# Nanobody variants against a Vibrio YqcC-like domain-containing protein

Target, a YqcC-like domain-containing protein from Vibrio: MSRTLQLHCVLQQLEAELRRCQLWQSQPPSAQALSSQEPFAIDTLAPHEWLQWVFMPRMLALIEAEAPLPRGFALTPYFEEVWKDTPSHQPLLVLVMDIDRVCA

Starting nanobody, numbered sequentially rather than by an antibody scheme: EVQLVESGGRLVRTGGSLRLSCAASGFTFSVYDMGWFRQAPGKEREVVAAISYDGSGTWHADFVKGRFTISRDNAKNTVYLQMNSLKPEDTAVYYCAADFLGLGRKAEAYQYWGQGTQVTVSS

Folding the sequences together gives this model.
Amino acid sequence: MSRTLQLHCVLQQLEAELRRCQLWQSQPPSAQALSSQEPFAIDTLAPHEWLQWVFMPRMLALIEAEAPLPRGFALTPYFEEVWKDTPSHQPLLVLVMDIDRVCA
Amino acid sequence: EVQLVESGGRLVRTGGSLRLSCAASGFTFSVYDMGWFRQAPGKEREVVAAISYDGSGTWHADFVKGRFTISRDNAKNTVYLQMNSLKPEDTAVYYCAADFLGLGRKAEAYQYWGQGTQVTVSS
């Protein structure tokens, strides 16, 4: 399976898991929140909001355009820290780790 | 191979202007946020300005606000730094860098780096 197909599959699982955890939102954050200049939009977005509204759309746009995937980034350190006391989010963390692995 | 190549750095007099360019290749430039950093001798690398992937958001450090302007041209895979009213304290090596995960204000956030271009501002 190509790296692009693997990533698309992981993103579908990520959406499904965000929905299962009741974290998937139907209304986007404000335009002001989405234009944050901080890493992971830590000042305006919750970690799951950054995934749904910033990271996933950017990756899906690359997949749709058949563009090369970004490589060498690491999401795991951030999500591991912010979810360290939230055991219910462990399945989400696994998927984040899968994204890092696919994009290594 | 990912490459970021800065150009335009040179010696200029106080009060002068420069435009730095950073040509990108080997990755999908239009989905990366970009930043300009600088490093003077004996100092830590510091963020100067950052711009979102589509150009809709910009940020400038307070020490350059009103004097420097970041911009990008996604058709040319290029990010720019327009530097006006230059001061001797602006003397540094200037680096461009790319950040897929959102605009970072710390160097640790950026995945790809150029080799730098020297800017020297004389009295």

Every structure and every outcome here is a computational estimate, not a measurement.

## Design 1: S56L and F100P

Problem: The starting binder has no reliable pose, so the contacts of its S56 (CDR2) and F100 (CDR3) are unknown. Suppose S56L and F100P were present. Would predicted binding be poorer?

Solution: No, it is predicted to be better. P100 rests against target P70, while L56 grazes target A31 and S35. Proline may stiffen CDR3 in a useful shape, though this design cannot separate the two replacements. It becomes the current lead.

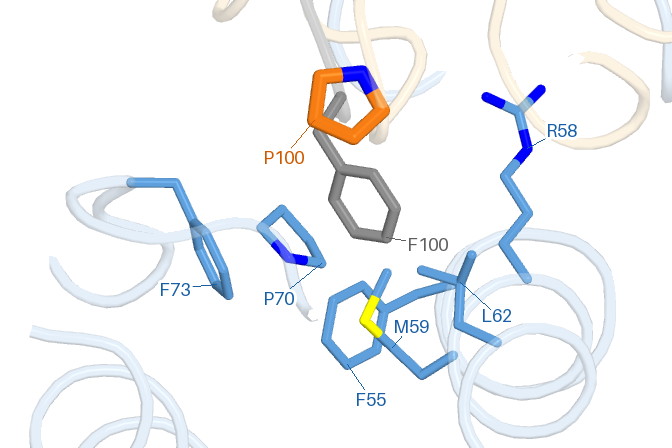
F100P near target F55, L62 and P70, with the old side chain gray, the new one orange and target residues blue. Each close-up shows one of several predicted models, with close polar atoms joined by dashes; the text follows the consensus of the predictions, so the two can differ.

## Design 2: A50Q and G104I

Problem: Binder A50 (CDR2) brushes target Q37, and G104 (CDR3) brushes target Q37 and P39. How do A50Q and G104I change predicted affinity?

Solution: They probably lower it. The binder can no longer be placed reliably, perhaps because one or both larger side chains crowd the target loop around Q37. Neither is kept.

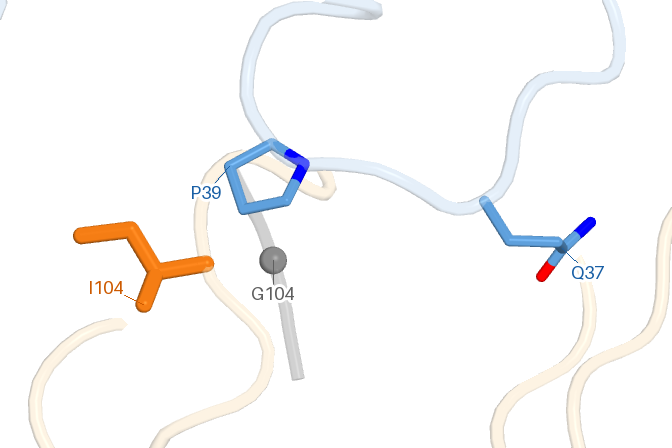
G104I beside target Q37 and P39.

## Design 3: L101V

Problem: Binder L101 (CDR3) lies against target F55 and F73. Is the L101V variant worth pursuing for binding?

Solution: Yes, it is predicted to bind far better. V101 keeps both aromatic partners and adds target P70. Binder A50 now packs against target Q37, and the backbone of binder G102 hydrogen-bonds to target W50. Binder R105 switches to its own backbone to bond with that of target Q37. The shorter, still nonpolar side chain may let CDR3 sit more snugly. This is now the current lead.

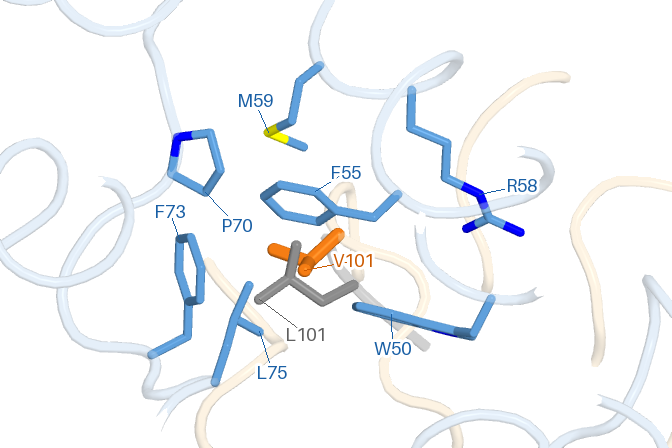
L101V among target F55, P70 and F73.

## Design 4: P100F

Problem: Binder P100 rests on target P70. Is binding gained or reduced with P100F?

Solution: Predicted binding is greatly reduced. F100 touches target F55, R58, M59, L62 and P70, and its backbone bonds to that arginine. Yet three contacts that came with L101V disappear, including the bond from binder G102 to target W50. The ring probably gains its contacts at the expense of the loop's overall fit, so proline stays.

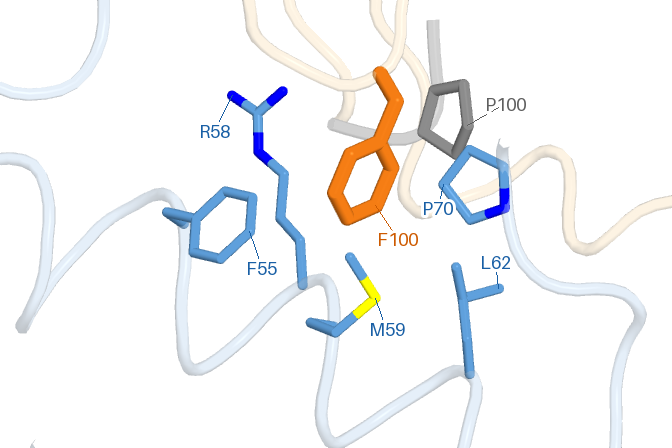
P100F with target F55, R58, M59, L62 and P70.

## Design 5: I51Y

Problem: Binder I51 (CDR2) only skims target Q37. True or false: with I51Y, the binder is no longer expected to bind as well as the current lead.

Solution: True, it is expected to bind much less well. Y51 finds no lasting partner, and the pose shifts. CDR1 gains contacts with target L62 and P68, while CDR2 and CDR3 lose packing against target S35, Q37 and P39. Tyrosine's bulk may distort the base of CDR2. Isoleucine stays.

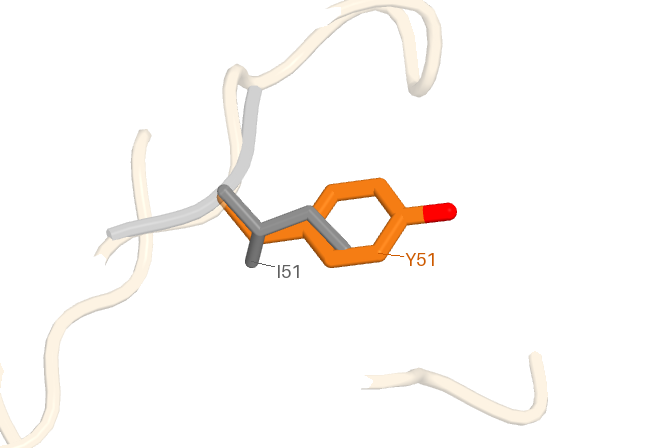
I51Y, with the old binder laid onto the new pose and no target residue near enough to draw.

## Design 6: P100F and G104Q

Problem: Binder P100 contacts target P70, and binder G104 lightly touches target Q37 and E38. What do P100F and G104Q do to binding?

Solution: They sharply weaken predicted binding. F100 again spreads over the target helix bearing F55 and L62, while Q104 merely grazes target P39 and F40. The pose moves, and CDR2 loses packing against target S35 and Q37. P100F is damaging alone, so the role of G104Q is unclear. Both are dropped.

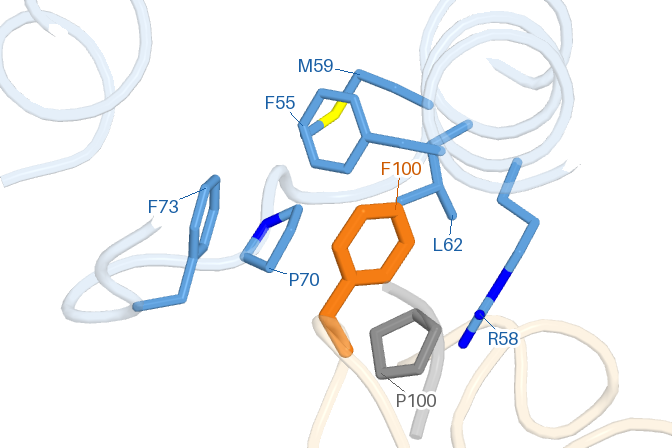
P100F near target F55, R58, L62 and P70.

## Design 7: I51H and L103Y

Problem: Binder I51 brushes target Q37, and L103 (CDR3) nestles against target F40 and W50. Suppose I51H and L103Y were present. Would this become a poorer binder?

Solution: Yes, it is predicted to be much poorer, with no dependable pose. Both replacements exchange an aliphatic side chain for a more polar ring, which could upset either the shape of CDR2 or the fit against the target's aromatic patch. The current lead stands.

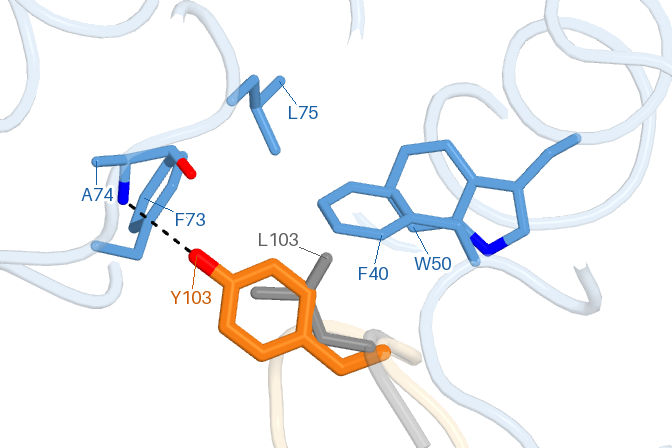
L103Y among target F40, W50 and F73.

## Design 8: T28L

Problem: Binder T28 (CDR1) has no consistent contact with the target. How does T28L change predicted affinity?

Solution: It probably leaves it about unchanged. L28 reaches target A65, and binder L103 gains a backbone hydrogen bond with target F40. These additions bring no clear benefit, and the contacts do not explain why. T28L is not carried forward.

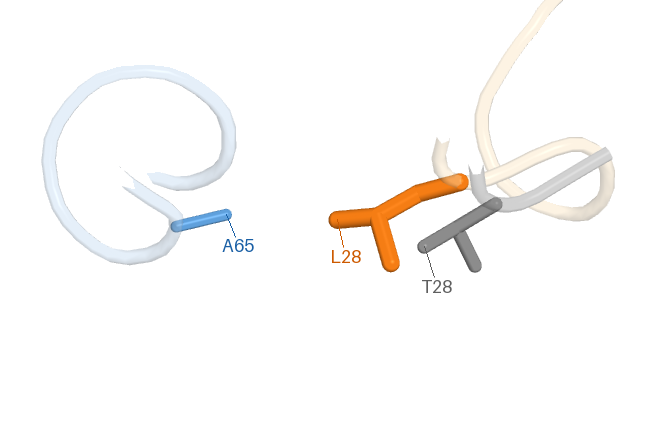
T28L next to target A65.

## Design 9: R105Y

Problem: Binder R105 (CDR3) forms a salt bridge with target E38, pairs backbones with target Q37 and leans on target P39. Is the R105Y variant worth pursuing for binding?

Solution: No, it is predicted to bind far worse, and no trustworthy pose emerges. Tyrosine cannot supply the positive charge that complements target E38, which probably loosens the hold on this loop. Arginine stays.

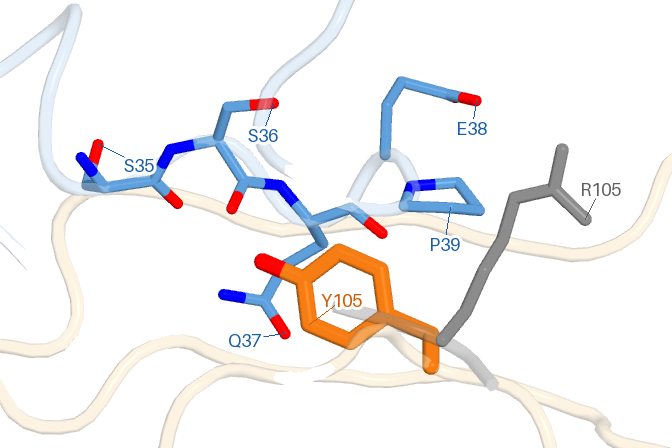
R105Y laid onto the earlier design's pose, near target Q37, E38 and P39.

## Design 10: D33Y

Problem: Binder D33 (CDR1) hydrogen-bonds to target Q37 and forms a salt bridge with target R58. Is binding gained or reduced with D33Y?

Solution: Computed binding is steeply reduced, and the binder's placement becomes uncertain. A large neutral ring likely both removes the charge pairing and crowds a polar spot. Aspartate is retained.

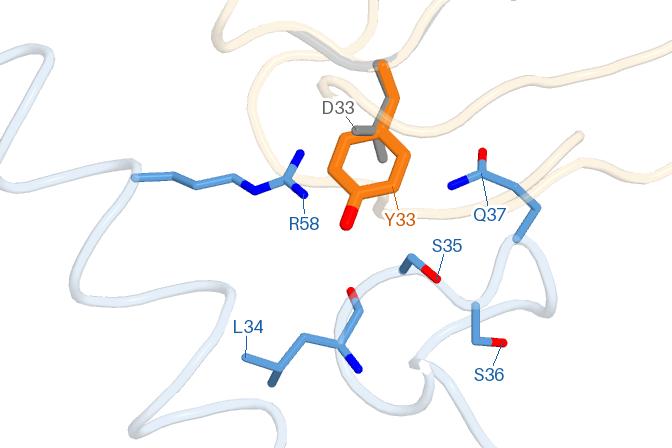
D33Y laid onto the earlier design's pose, near target S35, Q37 and R58.

## Design 11: G102I and K106W

Problem: In CDR3, the G102 backbone bonds to target W50, and K106 lies along target P39 and F40. True or false: with G102I and K106W, predicted binding falls short of the current lead's.

Solution: True, the prediction is far worse, with no convincing pose. Glycine may permit a close approach that isoleucine blocks, or tryptophan may not fit where flexible lysine does. Neither replacement is kept.

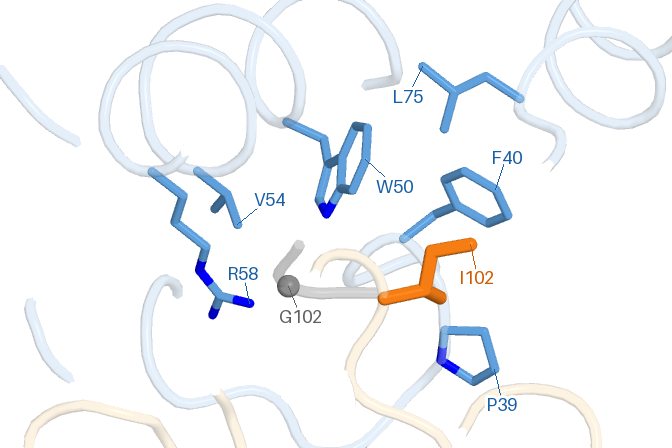
G102I near target F40, W50, V54 and R58.

## Design 12: R105G and Y112L

Problem: Binder R105 engages target Q37, E38 and P39, while Y112 (CDR3) just reaches target P68. What do R105G and Y112L do to binding?

Solution: They greatly weaken modelled binding and leave the pose unresolved. Losing the salt bridge is a plausible cause, as with R105Y, although Y112L may contribute. The current lead is unchanged.

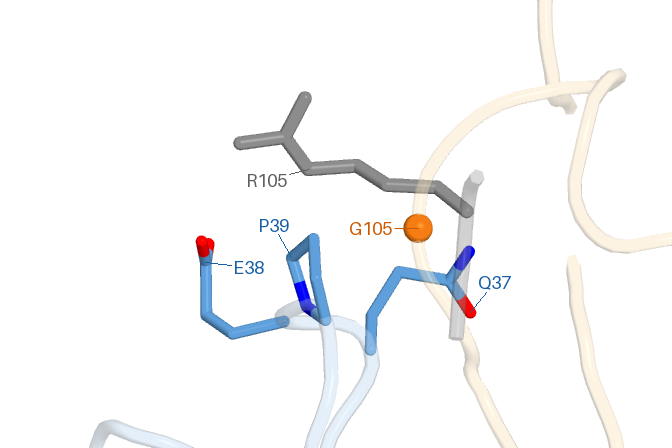
R105G beside target Q37, E38 and P39.

## Design 13: L56S and L103W

Problem: Binder L56 sits against target A31, and binder L103 against target F40 and W50. Suppose L56S and L103W were present. Would this become a poorer binder?

Solution: Yes, a far poorer one by prediction, with no reliable placement. Serine offers little nonpolar surface, and tryptophan may be too bulky for the aromatic patch. Either could be responsible, and both are discarded.

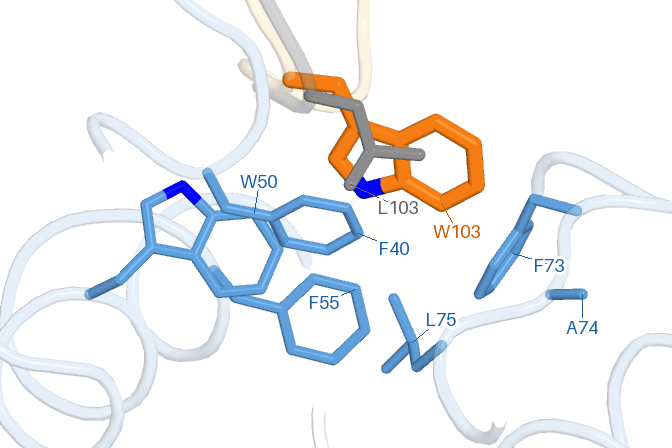
L103W among target F40, W50, F55 and F73.

## Design 14: D33E and P100Y

Problem: Binder D33 interacts with target Q37 and R58, and binder P100 with target P70. How do D33E and P100Y change predicted affinity?

Solution: They probably lower it substantially, and no clear pose remains. Glutamate keeps the charge but lengthens the reach, while tyrosine may disturb CDR3 as phenylalanine seems to. D33E cannot be judged separately, and neither replacement is adopted.

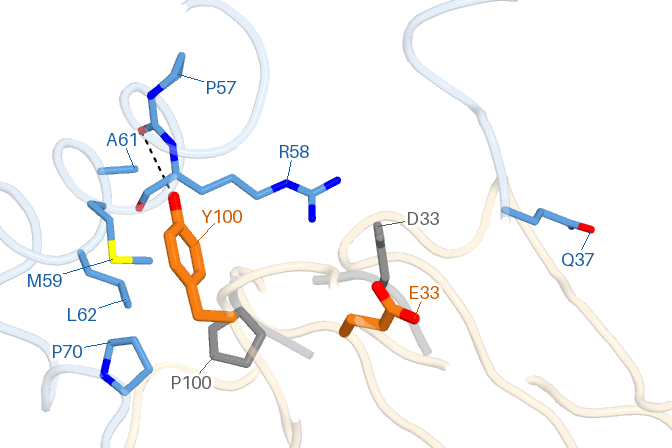
P100Y and D33E with target Q37, R58, L62 and P70.

## Design 15: Y32W and V101T

Problem: Binder Y32 (CDR1) grazes target L62, and binder V101 contacts target F55, P70 and F73. Is the variant with Y32W and V101T worth pursuing for binding?

Solution: Yes, it is predicted to bind far better. W32 packs against target L62, and T101 against target M59 and P70. Binder P100 trades target P70 for L62. Binder L103 gains a backbone bond with target F40, while binder K106 loses its packing there.

The larger ring may cover the target's leucine more fully, while threonine preserves valine's compact, branched shape. Neither replacement can be credited alone, and both enter the current lead.

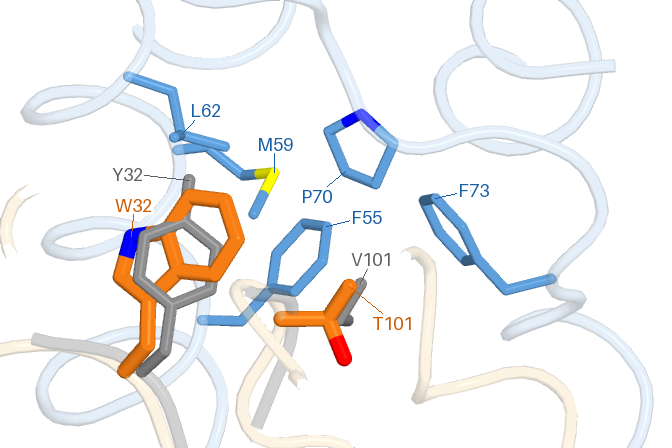
V101T and Y32W with target F55, M59, L62 and P70.

## Design 16: S52Q and L103M

Problem: Binder S52 (CDR2) touches target S35. Binder L103 packs among target F40, W50 and F73 and pairs backbones with the first. Is binding gained or reduced with S52Q and L103M?

Solution: Predicted binding is reduced. Both positions keep their contacts, Q52 adds a bond to the backbone of target L34, and M103 reaches target L75. However, binder L56 and G57 lose their hold on target A31, Q32 and S35. The longer glutamine may lift CDR2 off that helix, though methionine could also matter. Neither is kept.

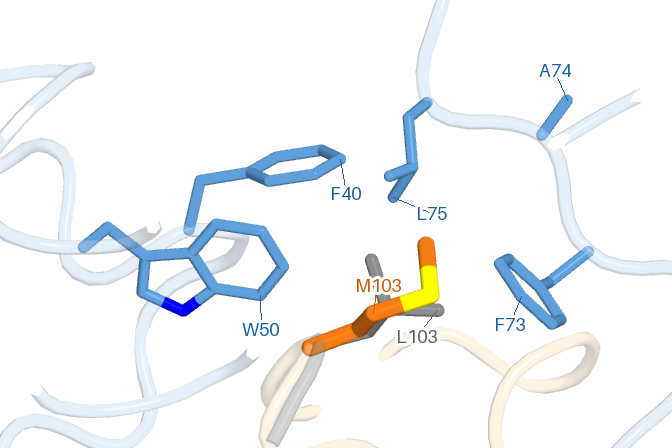
L103M among target F40, W50, F73 and L75.

## Design 17: L56S and T101V

Problem: Binder L56 rests on target A31 and bonds through its backbone to target Q32. Binder T101 touches target M59 and P70. True or false: with L56S and T101V, the binder is expected to bind less well than the current lead.

Solution: True, it is expected to bind much less well. S56 only skims target A31 and S35, while V101 meets target F55, P70 and F73. Binder G57 and W59 lose their hydrogen bonds to target S35 and E38, respectively. Leucine may help seat CDR2, but the effect of T101V is not isolated. L56 and T101 stay.

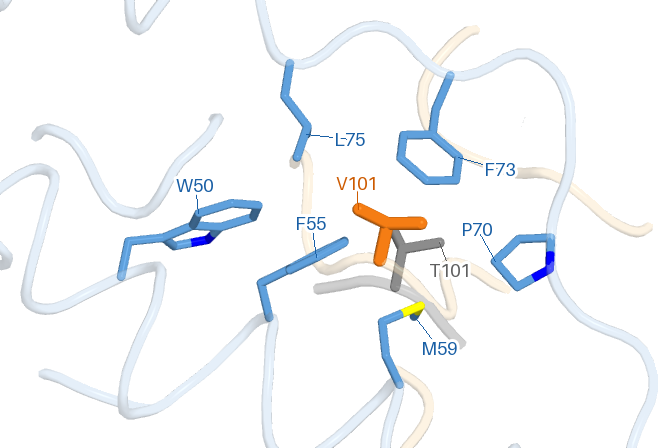
T101V near target F55, M59, P70 and F73.

## Design 18: D33Y

Problem: Binder D33, now next to W32, forms a salt bridge with target R58. What does D33Y do to binding in this setting?

Solution: It severely weakens predicted binding, again leaving no credible pose. The same result in two backgrounds suggests that a small acidic residue matters here. Aspartate stays.

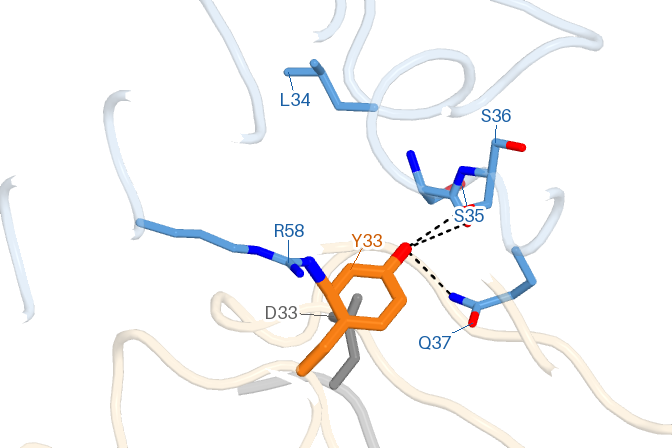
D33Y near target S35, Q37 and R58.

## What this target wants from a binder

Design 15 is the best overall. It differs from the start by Y32W, S56L, F100P and L101T, is predicted to bind far better, and has a confidently modelled interface.

Its sequence: EVQLVESGGRLVRTGGSLRLSCAASGFTFSVWDMGWFRQAPGKEREVVAAISYDGLGTWHADFVKGRFTISRDNAKNTVYLQMNSLKPEDTAVYYCAADPTGLGRKAEAYQYWGQGTQVTVSS

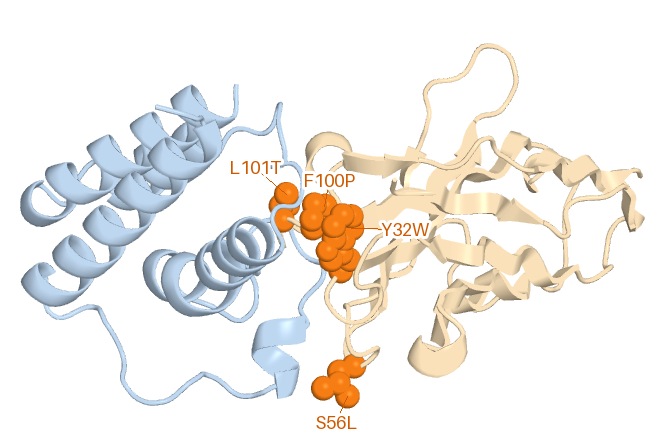
The whole final complex, with the target pale blue, the binder pale orange and side chains that differ from the start as orange spheres.

The predictions favor two charge pairs: binder D33 with target R58, and binder R105 with target E38. Against the nonpolar surface of target M59, L62 and P70, they favor proline at binder position 100 and a compact, branched residue at 101. The best combination has threonine there and tryptophan at 32.

They also favor keeping binder G102, which bonds to target W50, and aliphatic L103, which meets target F40, W50 and F73. In CDR2, small residues at 50 and 52 and leucine at 56 appear to suit the target stretch from A31 to Q37. These preferences come from paired replacements and are less certain. Binder K106 rests on target P39, and binder E108 and Q111, never varied, bond to the backbone of target A74 and R71, respectively.

The predictions disfavor tyrosine at binder positions 33, 51 and 105, phenylalanine at 100 and, more tentatively, aromatic rings at 103. They also argue against enlarging a side chain for extra contacts when that costs neighboring residues their backbone hydrogen bonds.